# An antibody Fv against antibiotic biosynthesis monooxygenase

A glutamate sat on a helix among leucines and prolines, a charged landmark in a mostly nonpolar site on antibiotic biosynthesis monooxygenase from an Actinomycetes bacterium. All structures were modelled, and effects on binding were predicted from them rather than measured.

Target sequence: MIVISGRMRFDPAHRDHALAEIAPVVAATATEEGNVHYRYYADLEDPNVLLLFEEWRDDEALQAHFAQPYVLSFLEQLPTLGMVEASVHRYDVSTKSLMG

Starting Fv: VH: QVQLQQSGPGLVKPSGTLSLTCAVSGASVNPFQYWSWVRQSPGRGLEWIGGIGYYGMTHYSPSLKSRVTMSVDQPKNQFSLHLTSVTAADTAVYYCARLGISSGYWGQGTLVTVSS VL: DIQLTQSPSSLSVSVGDRVTITCRASQAIGNNLAWYQQKPGKAPKLLLYAASTLQSGVPSRFSGSGSGTDFTLTISSLQPEDFATYYCQHFNLEVFFGGGTKVEIK

The two are predicted to dock like this:
Amino acid sequence: MIVISGRMRFDPAHRDHALAEIAPVVAATATEEGNVHYRYYADLEDPNVLLLFEEWRDDEALQAHFAQPYVLSFLEQLPTLGMVEASVHRYDVSTKSLMG
Amino acid sequence: QVQLQQSGPGLVKPSGTLSLTCAVSGASVNPFQYWSWVRQSPGRGLEWIGGIGYYGMTHYSPSLKSRVTMSVDQPKNQFSLHLTSVTAADTAVYYCARLGISSGYWGQGTLVTVSS
Amino acid sequence: DIQLTQSPSSLSVSVGDRVTITCRASQAIGNNLAWYQQKPGKAPKLLLYAASTLQSGVPSRFSGSGSGTDFTLTISSLQPEDFATYYCQHFNLEVFFGGGTKVEIK
Repeated sequence: MIVISGRMRFDPAHRDHALAEIAPVVAATATEEGNVHYRYYADLEDPNVLLLFEEWRDDEALQAHFAQPYVLSFLEQLPTLGMVEASVHRYDVSTKSLMG
Repeated sequence: QVQLQQSGPGLVKPSGTLSLTCAVSGASVNPFQYWSWVRQSPGRGLEWIGGIGYYGMTHYSPSLKSRVTMSVDQPKNQFSLHLTSVTAADTAVYYCARLGISSGYWGQGTLVTVSS
Repeated sequence: DIQLTQSPSSLSVSVGDRVTITCRASQAIGNNLAWYQQKPGKAPKLLLYAASTLQSGVPSRFSGSGSGTDFTLTISSLQPEDFATYYCQHFNLEVFFGGGTKVEIK
């Protein structure tokens, strides 16, 4: 299993437009066979910070995600959506267990 | 405006390493964009070498992948190409580029000649 | 693994001519095809993407059509600045170029 953790800050003037462009990407990503989880979350203390949490079955599934035209189109658009900071981390996970 | 400025030596000896750097202005070299190298010679036209981006993943042309390394220097806002074990067949104009399905920003090109 | 086959490899034409260049993909690529113009000593310049979408600042005499495997670039009335080599390109993490079409003055 692969986990992707992303943190992005958006210019306040563009935030609502960015959310509108994010929504269809989330919906389309949820239909991908190898996707386990894909959601954006707003930071509780700063609504201009979005957190992206992704779970993918394996590396093949993640590679197939980046082969999707709607994904490539969205990533290319991000600079025009007011994204001013971004960091992304990949975790290769051996075990996922429910704790609650 | 995104601008790409290339630097590096234009002459490399056979069996040596070709090394080029692309300095980016007007945008940051970030993990959400795709930073590429392309070369062009009279016998082969435009040939994609490789790219780095989309969460820092690397993709190399299958024919070159055993000899190619690409890297990003985030503090300097630059990305680089290294091609090892060069021969005369690697003589070409080399371009850095930010590529995508709906964009293409290219450097000025660097002629690299492989000669003894 | 995708091959892009352009035809013709060269054209000898006059100012004002209608120019048609074709690109065929070895497998279906939807509308994910771009067209580039390259003049001698210069980097390629993006003209169209998504088969038919004009890049900002590109003259309306350039148009594109097609989907799947067969694509066409058209210049409705060639201008002196349009003498160049034209490339089709497919981008899907890997990057594929056609062999190019040189448009020369007759």

Numbering runs sequentially along each chain. Antibody residues carry VH or VL, and unprefixed residues are the target's. Initially, VH CDR3 hydrogen-bonded to that glutamate, E76, VH CDR1 and CDR2 covered nonpolar helix and strand residues, and VL CDR3 lay against F66, A67 and L72.

## Variant 1

VH F32→M, VH G100→A and VH I101→Y were combined. VH F32 had rested against M8, L75, L78, M83, A86 and V88, while VH G100 grazed E76. VH I101 had touched L72 and S73, its backbone bonding to E76.

Predicted binding was weaker. The complex could not be modelled reliably, so no contacts explained the loss.

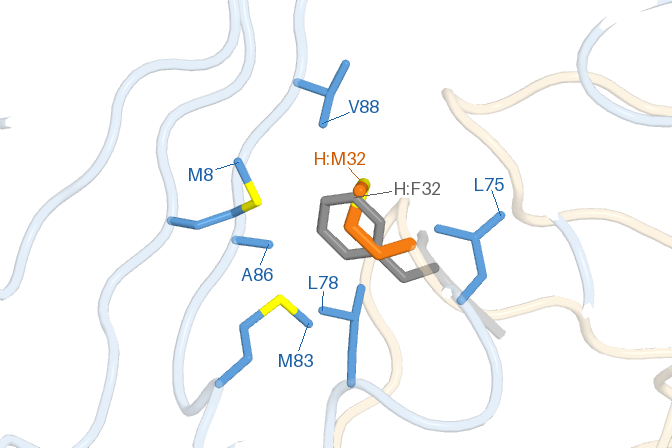
VH F32→M, old side chain gray and new orange, with target M8, L75, L78, M83, A86 and V88 in blue. These views use one predicted model apiece and draw its polar contacts as dashes; only those that persist from model to model count as bonds in the text.

## Variant 2

This variant carried VH P31→F, VH Y55→W and VH G100→A. The proline had no lasting contact, and the glycine skimmed E76. The tyrosine had lain against I4, F66 and V88 and hydrogen-bonded to E54.

It ranked lower than the starting sequence. VH W55 touched F66, L75 and V88, VH A100 met E76, and VH F31 found no steady partner. Losing the hydrogen bond to E54 and the one from VH Q33 to the L75 backbone may have contributed.

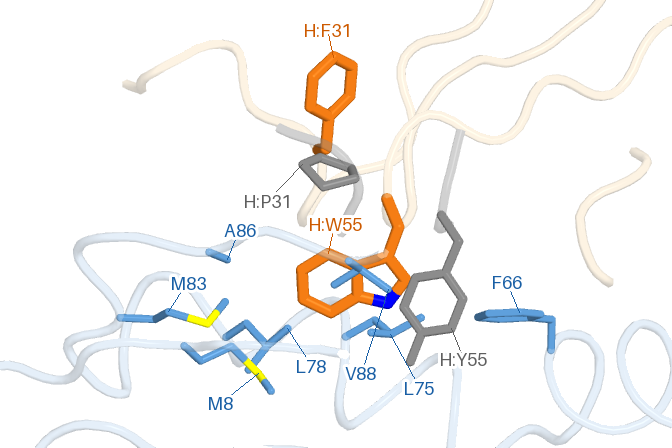
VH Y55→W and VH P31→F with target F66, L75, L78, A86 and V88.

## Variant 3

VH P31→F was joined by VH H59→Y and VL N92→T. The proline lacked a regular partner, the histidine only brushed Q63, and the asparagine rested on A67.

Predicted binding was stronger, and this became the parent sequence. VH Y59 hydrogen-bonded to Q63, VL T92 grazed A67 and L72, and VH F31 stayed unengaged. VH I101 also gained P69, and VL L93 gained Q63. Tyrosine's longer reach toward the glutamine amide plausibly helped, although no mutation was isolated.

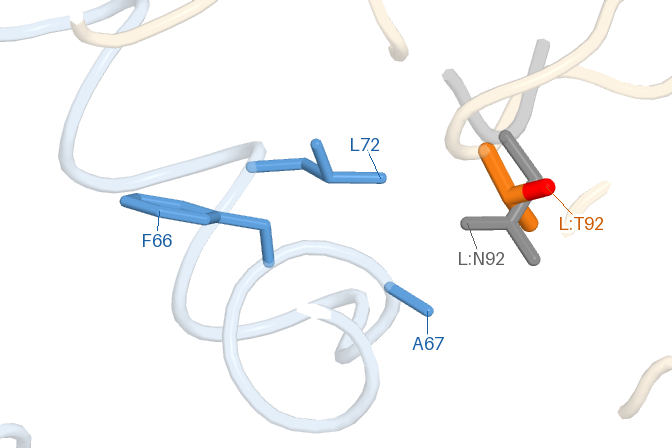
VL N92→T with target F66, A67 and L72.

## Variant 4

The mutations were VH M57→H, VH S103→N and VL L93→I. The methionine had covered F66, the serine had hydrogen-bonded to E76, and the leucine had touched Q63, F66 and A67.

Together they were predicted to weaken binding. VH N103 and VL I93 kept the same partners, whereas VH H57 gave up F66 for a hydrogen bond to Q63. That polar contact may have been poor compensation for uncovering an aromatic ring.

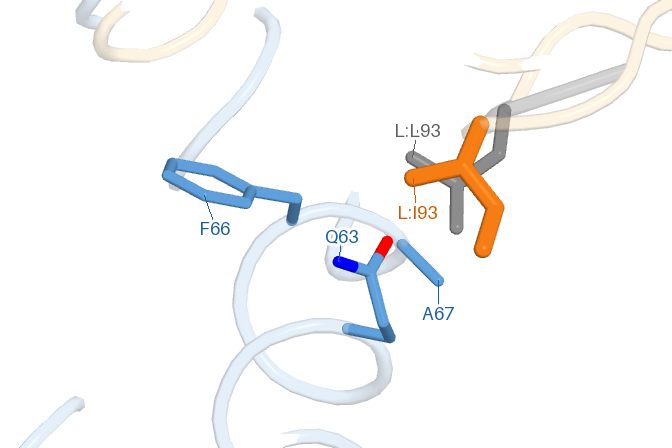
VL L93→I with target Q63, F66 and A67.

## Variant 5

VH Y55→W was tried alone, replacing a tyrosine that touched I4, F66 and V88 and hydrogen-bonded to E54.

The mutation was predicted to be advantageous and was carried forward. The tryptophan lay across L75, L78, A86 and V88, while VH F32 lost V88 and VH Y54 lost F66 and L72. The broad indole probably suited this nonpolar patch well enough to outweigh the E54 bond. Its presence in variant 2 suggested that the benefit depended on the surrounding sequence.

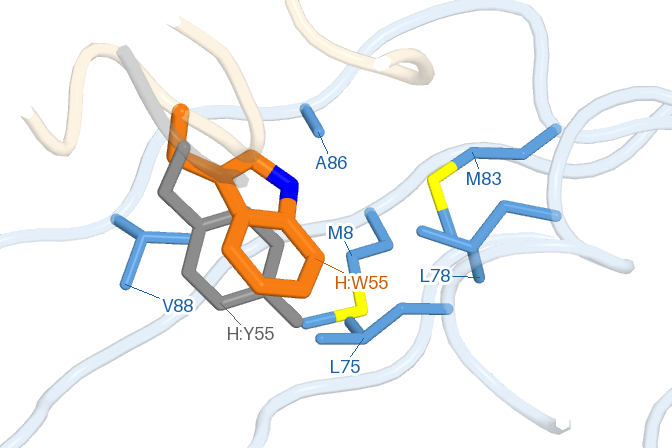
VH Y55→W, with the old binder laid onto the new pose, beside target L75, L78, A86 and V88.

## Variant 6

VH F32→A removed a ring that by now contacted M83, E85 and A86.

The variant was predicted to bind worse. Alanine made only glancing contact with L75, L78 and M83, and VH W55 lost A86. A methyl group was probably too small to fill this space.

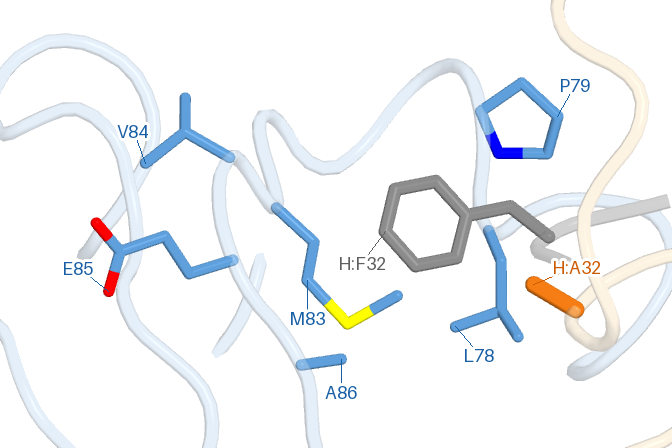
VH F32→A with target L78, M83, E85 and A86.

## Variant 7

VH I101→G deleted the side chain lying against P69, L72 and S73.

Predicted binding was much weaker, and no dependable arrangement of the complex emerged. Glycine may have both removed a nonpolar anchor on the helix and loosened the loop that held E76.

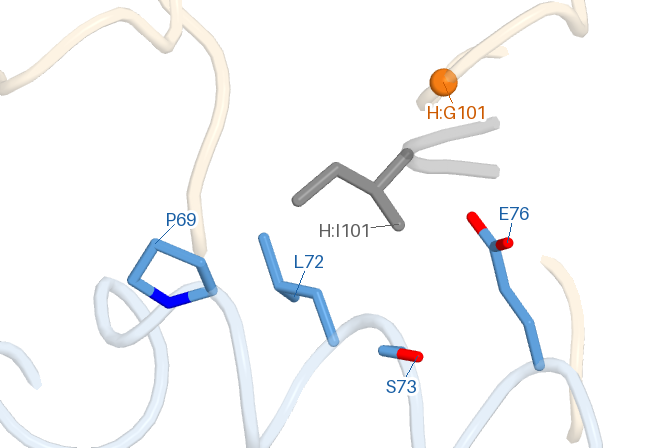
VH I101→G with target P69, L72, S73 and E76.

## Variant 8

VL CDR3 received VL F91→L, VL T92→S and VL L93→F. The phenylalanine had contacted L72, the threonine A67, and the leucine F66 and L72.

This combination ranked far lower. VL L91 scarcely reached L72, VL S92 kept A67, and VL F93 touched Q63 instead of F66 and L72. VH S102 and VH S103 lost their backbone bonds to E76. Poorer coverage of L72 may have unsettled the neighbouring VH loop.

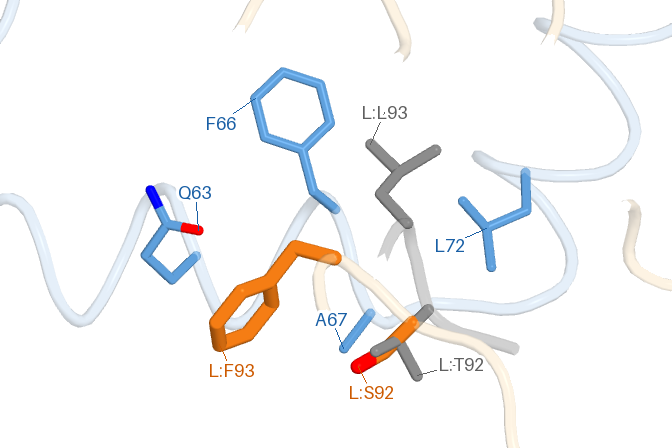
VL L93→F and VL T92→S with target Q63, F66, A67 and L72.

## Variant 9

VH F32→M, on its own, put a flexible chain in place of the ring against M83, E85 and A86.

It was predicted to be tolerated, ranking about level, and the parent sequence was retained. Methionine kept only M83, and VH I101 lost S73. Compared with alanine, this suggested that nonpolar bulk mattered here more than aromaticity.

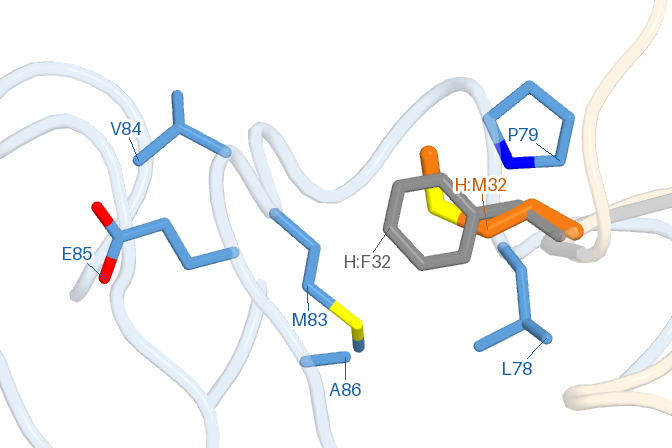
VH F32→M with target L78, M83, E85 and A86.

## Variant 10

VH F32→Y, VH Y54→L and VL L93→F came together. VH F32 had touched M83, E85 and A86; VH Y54, L75 and L78; and VL L93, F66 and L72.

The set was predicted to be damaging. VH Y32 met L78, P79 and M83, VH L54 met F66 and L75, and VL F93 added L75. Both VH L54 and VH W55 lacked contact with L78, a possible cost, though the contacts gave no clear explanation.

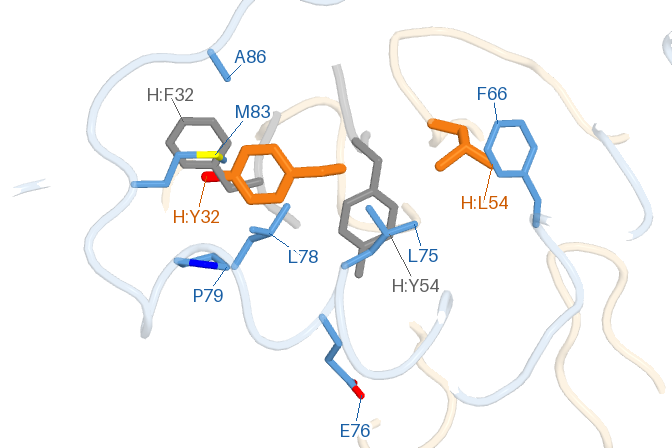
VH F32→Y and VH Y54→L with target F66, L75, L78, P79 and M83.

## Variant 11

VH F32→M was combined with VH G100→A and VL V95→T. The phenylalanine had rested on M83, E85 and A86, the glycine had brushed E76, and the valine had no consistent contact.

The variant ranked higher and became the parent sequence. VH M32 spanned L78, P79 and M83, VH A100 sat against E76, and VL T92 gained L72, while VL T95 had no steady partner. Since methionine alone had been neutral, the gain probably needed one or both of the other mutations, perhaps through better seating of the loops.

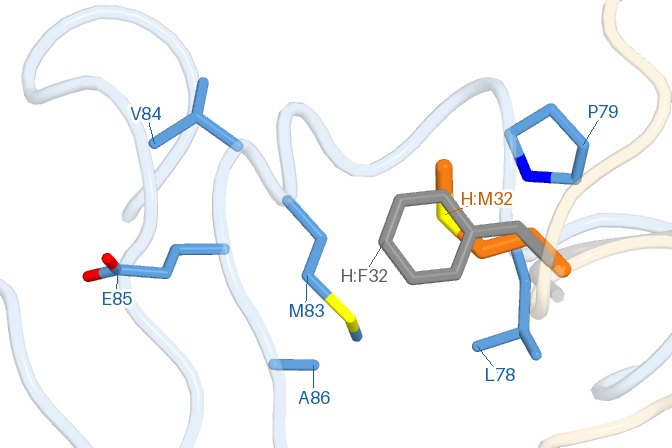
VH F32→M with target L78, P79 and M83.

## Variant 12

Next came VH Y54→V, VH S103→N and VL T92→Q. The tyrosine had covered L75 and L78, the serine had hydrogen-bonded to E76, and the threonine had touched A67 and L72.

The variant was predicted to bind far worse. The Fv shifted, with VH V54 on F66 and L75, VH N103 still bonded to E76, and VL Q92 bonded to the A67 backbone. VH M32 lost P79, VH W55 lost L78, and VH Y59 no longer packed against Q63. New hydrogen bonds apparently could not offset the disturbed packing.

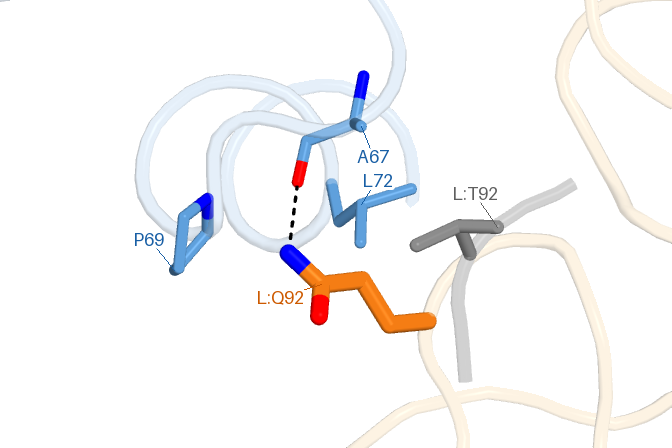
VL T92→Q with target A67, P69 and L72.

## Variant 13

This variant introduced VH F31→Y, VH Y54→R and VH I101→K. In the parent sequence, VH F31 reached A86, VH Y54 touched L75 and L78, and VH I101 lay on P69, L72 and S73.

The mutations were predicted to weaken binding greatly, and the Fv could not be placed with confidence. Positive charges facing leucine-rich surfaces were a plausible cause, despite the nearby E76.

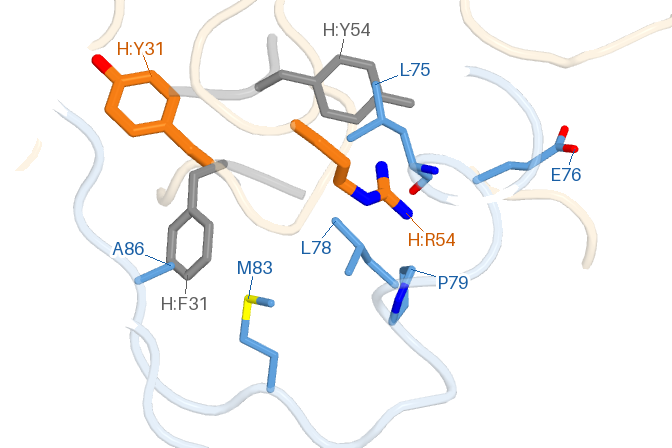
VH Y54→R and VH F31→Y with target L75, E76, L78 and A86.

## Variant 14

VH S102→I replaced a serine that hydrogen-bonded to E76 through both backbone and side chain.

It ranked far lower. Isoleucine kept the backbone bond and pressed against E76, while VH M32 lost L78 and P79 and VH I101 lost S73. The carboxylate probably needed the hydroxyl donor, and the added bulk may have displaced neighbouring contacts.

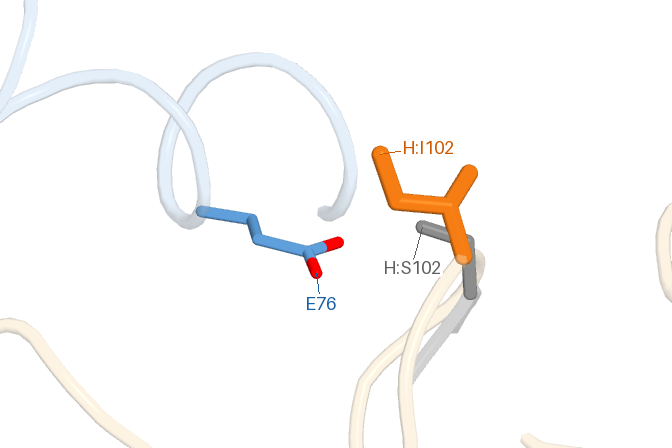
VH S102→I with target E76.

## Variant 15

The reversions VH F31→P and VH M32→F accompanied VH Y59→N. VH F31 had touched A86, VH M32 had covered L78, P79 and M83, and VH Y59 had lain against Q63 and hydrogen-bonded to it.

Predicted binding was much weaker. VH P31 had no stable contact, VH F32 met M83 and A86, and VH N59 hardly reached Q63. VH I101, VL T92 and VL L93 all lost L72. The losses at Q63 and L72 likely mattered, but could not be assigned to a single mutation.

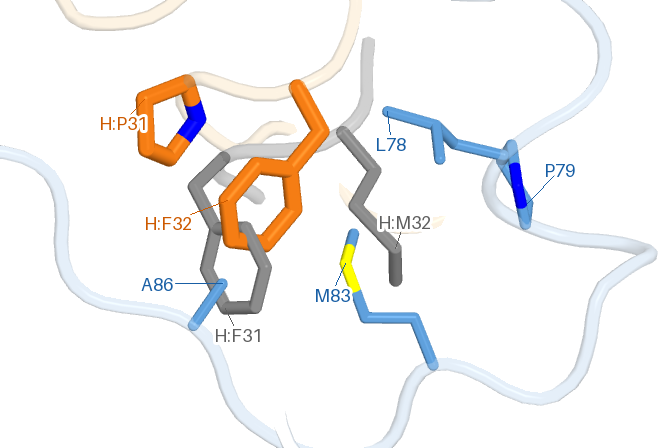
VH M32→F and VH F31→P with target L78, P79, M83 and A86.

## What the target wanted

Variant 11 was the best design, predicted to bind far better than the start, with a moderately confident interface. It carried VH P31→F, VH F32→M, VH Y55→W, VH H59→Y, VH G100→A, VL N92→T and VL V95→T.

Final Fv: VH: QVQLQQSGPGLVKPSGTLSLTCAVSGASVNFMQYWSWVRQSPGRGLEWIGGIGYWGMTYYSPSLKSRVTMSVDQPKNQFSLHLTSVTAADTAVYYCARLAISSGYWGQGTLVTVSS VL: DIQLTQSPSSLSVSVGDRVTITCRASQAIGNNLAWYQQKPGKAPKLLLYAASTLQSGVPSRFSGSGSGTDFTLTISSLQPEDFATYYCQHFTLETFFGGGTKVEIK

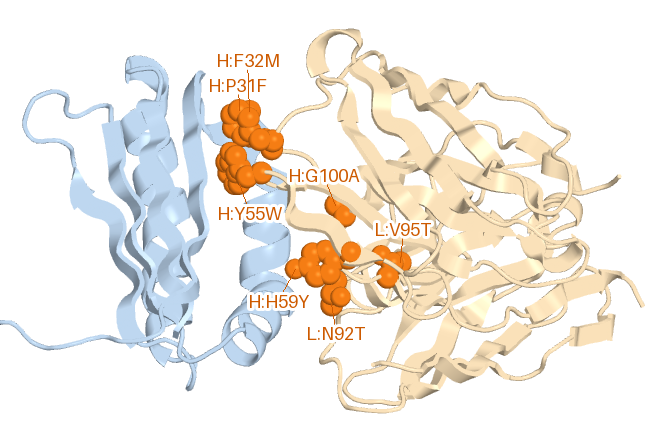
The final complex, target pale blue and binder pale orange, with side chains that differ from the start as orange spheres.

From single mutations, the predictions favored isoleucine at VH 101 against P69, L72 and S73, and a small hydrogen-bond donor at VH 102 for E76. They also favored tryptophan at VH 55 over L78, A86 and V88, and a sizeable nonpolar residue at VH 32 beside M83.

Combined mutations pointed less directly to tyrosine at VH 59 for Q63, tyrosine at VH 54 for L75 and L78, and methionine at VH 57 for F66. They also supported keeping serine at VH 103, and VL F91, VL T92 and VL L93 around L72.

The predictions disfavored stripping nonpolar anchors, setting charges against the leucines, trading away packing for hydrogen bonds, and replacing a hydroxyl at E76 with hydrocarbon.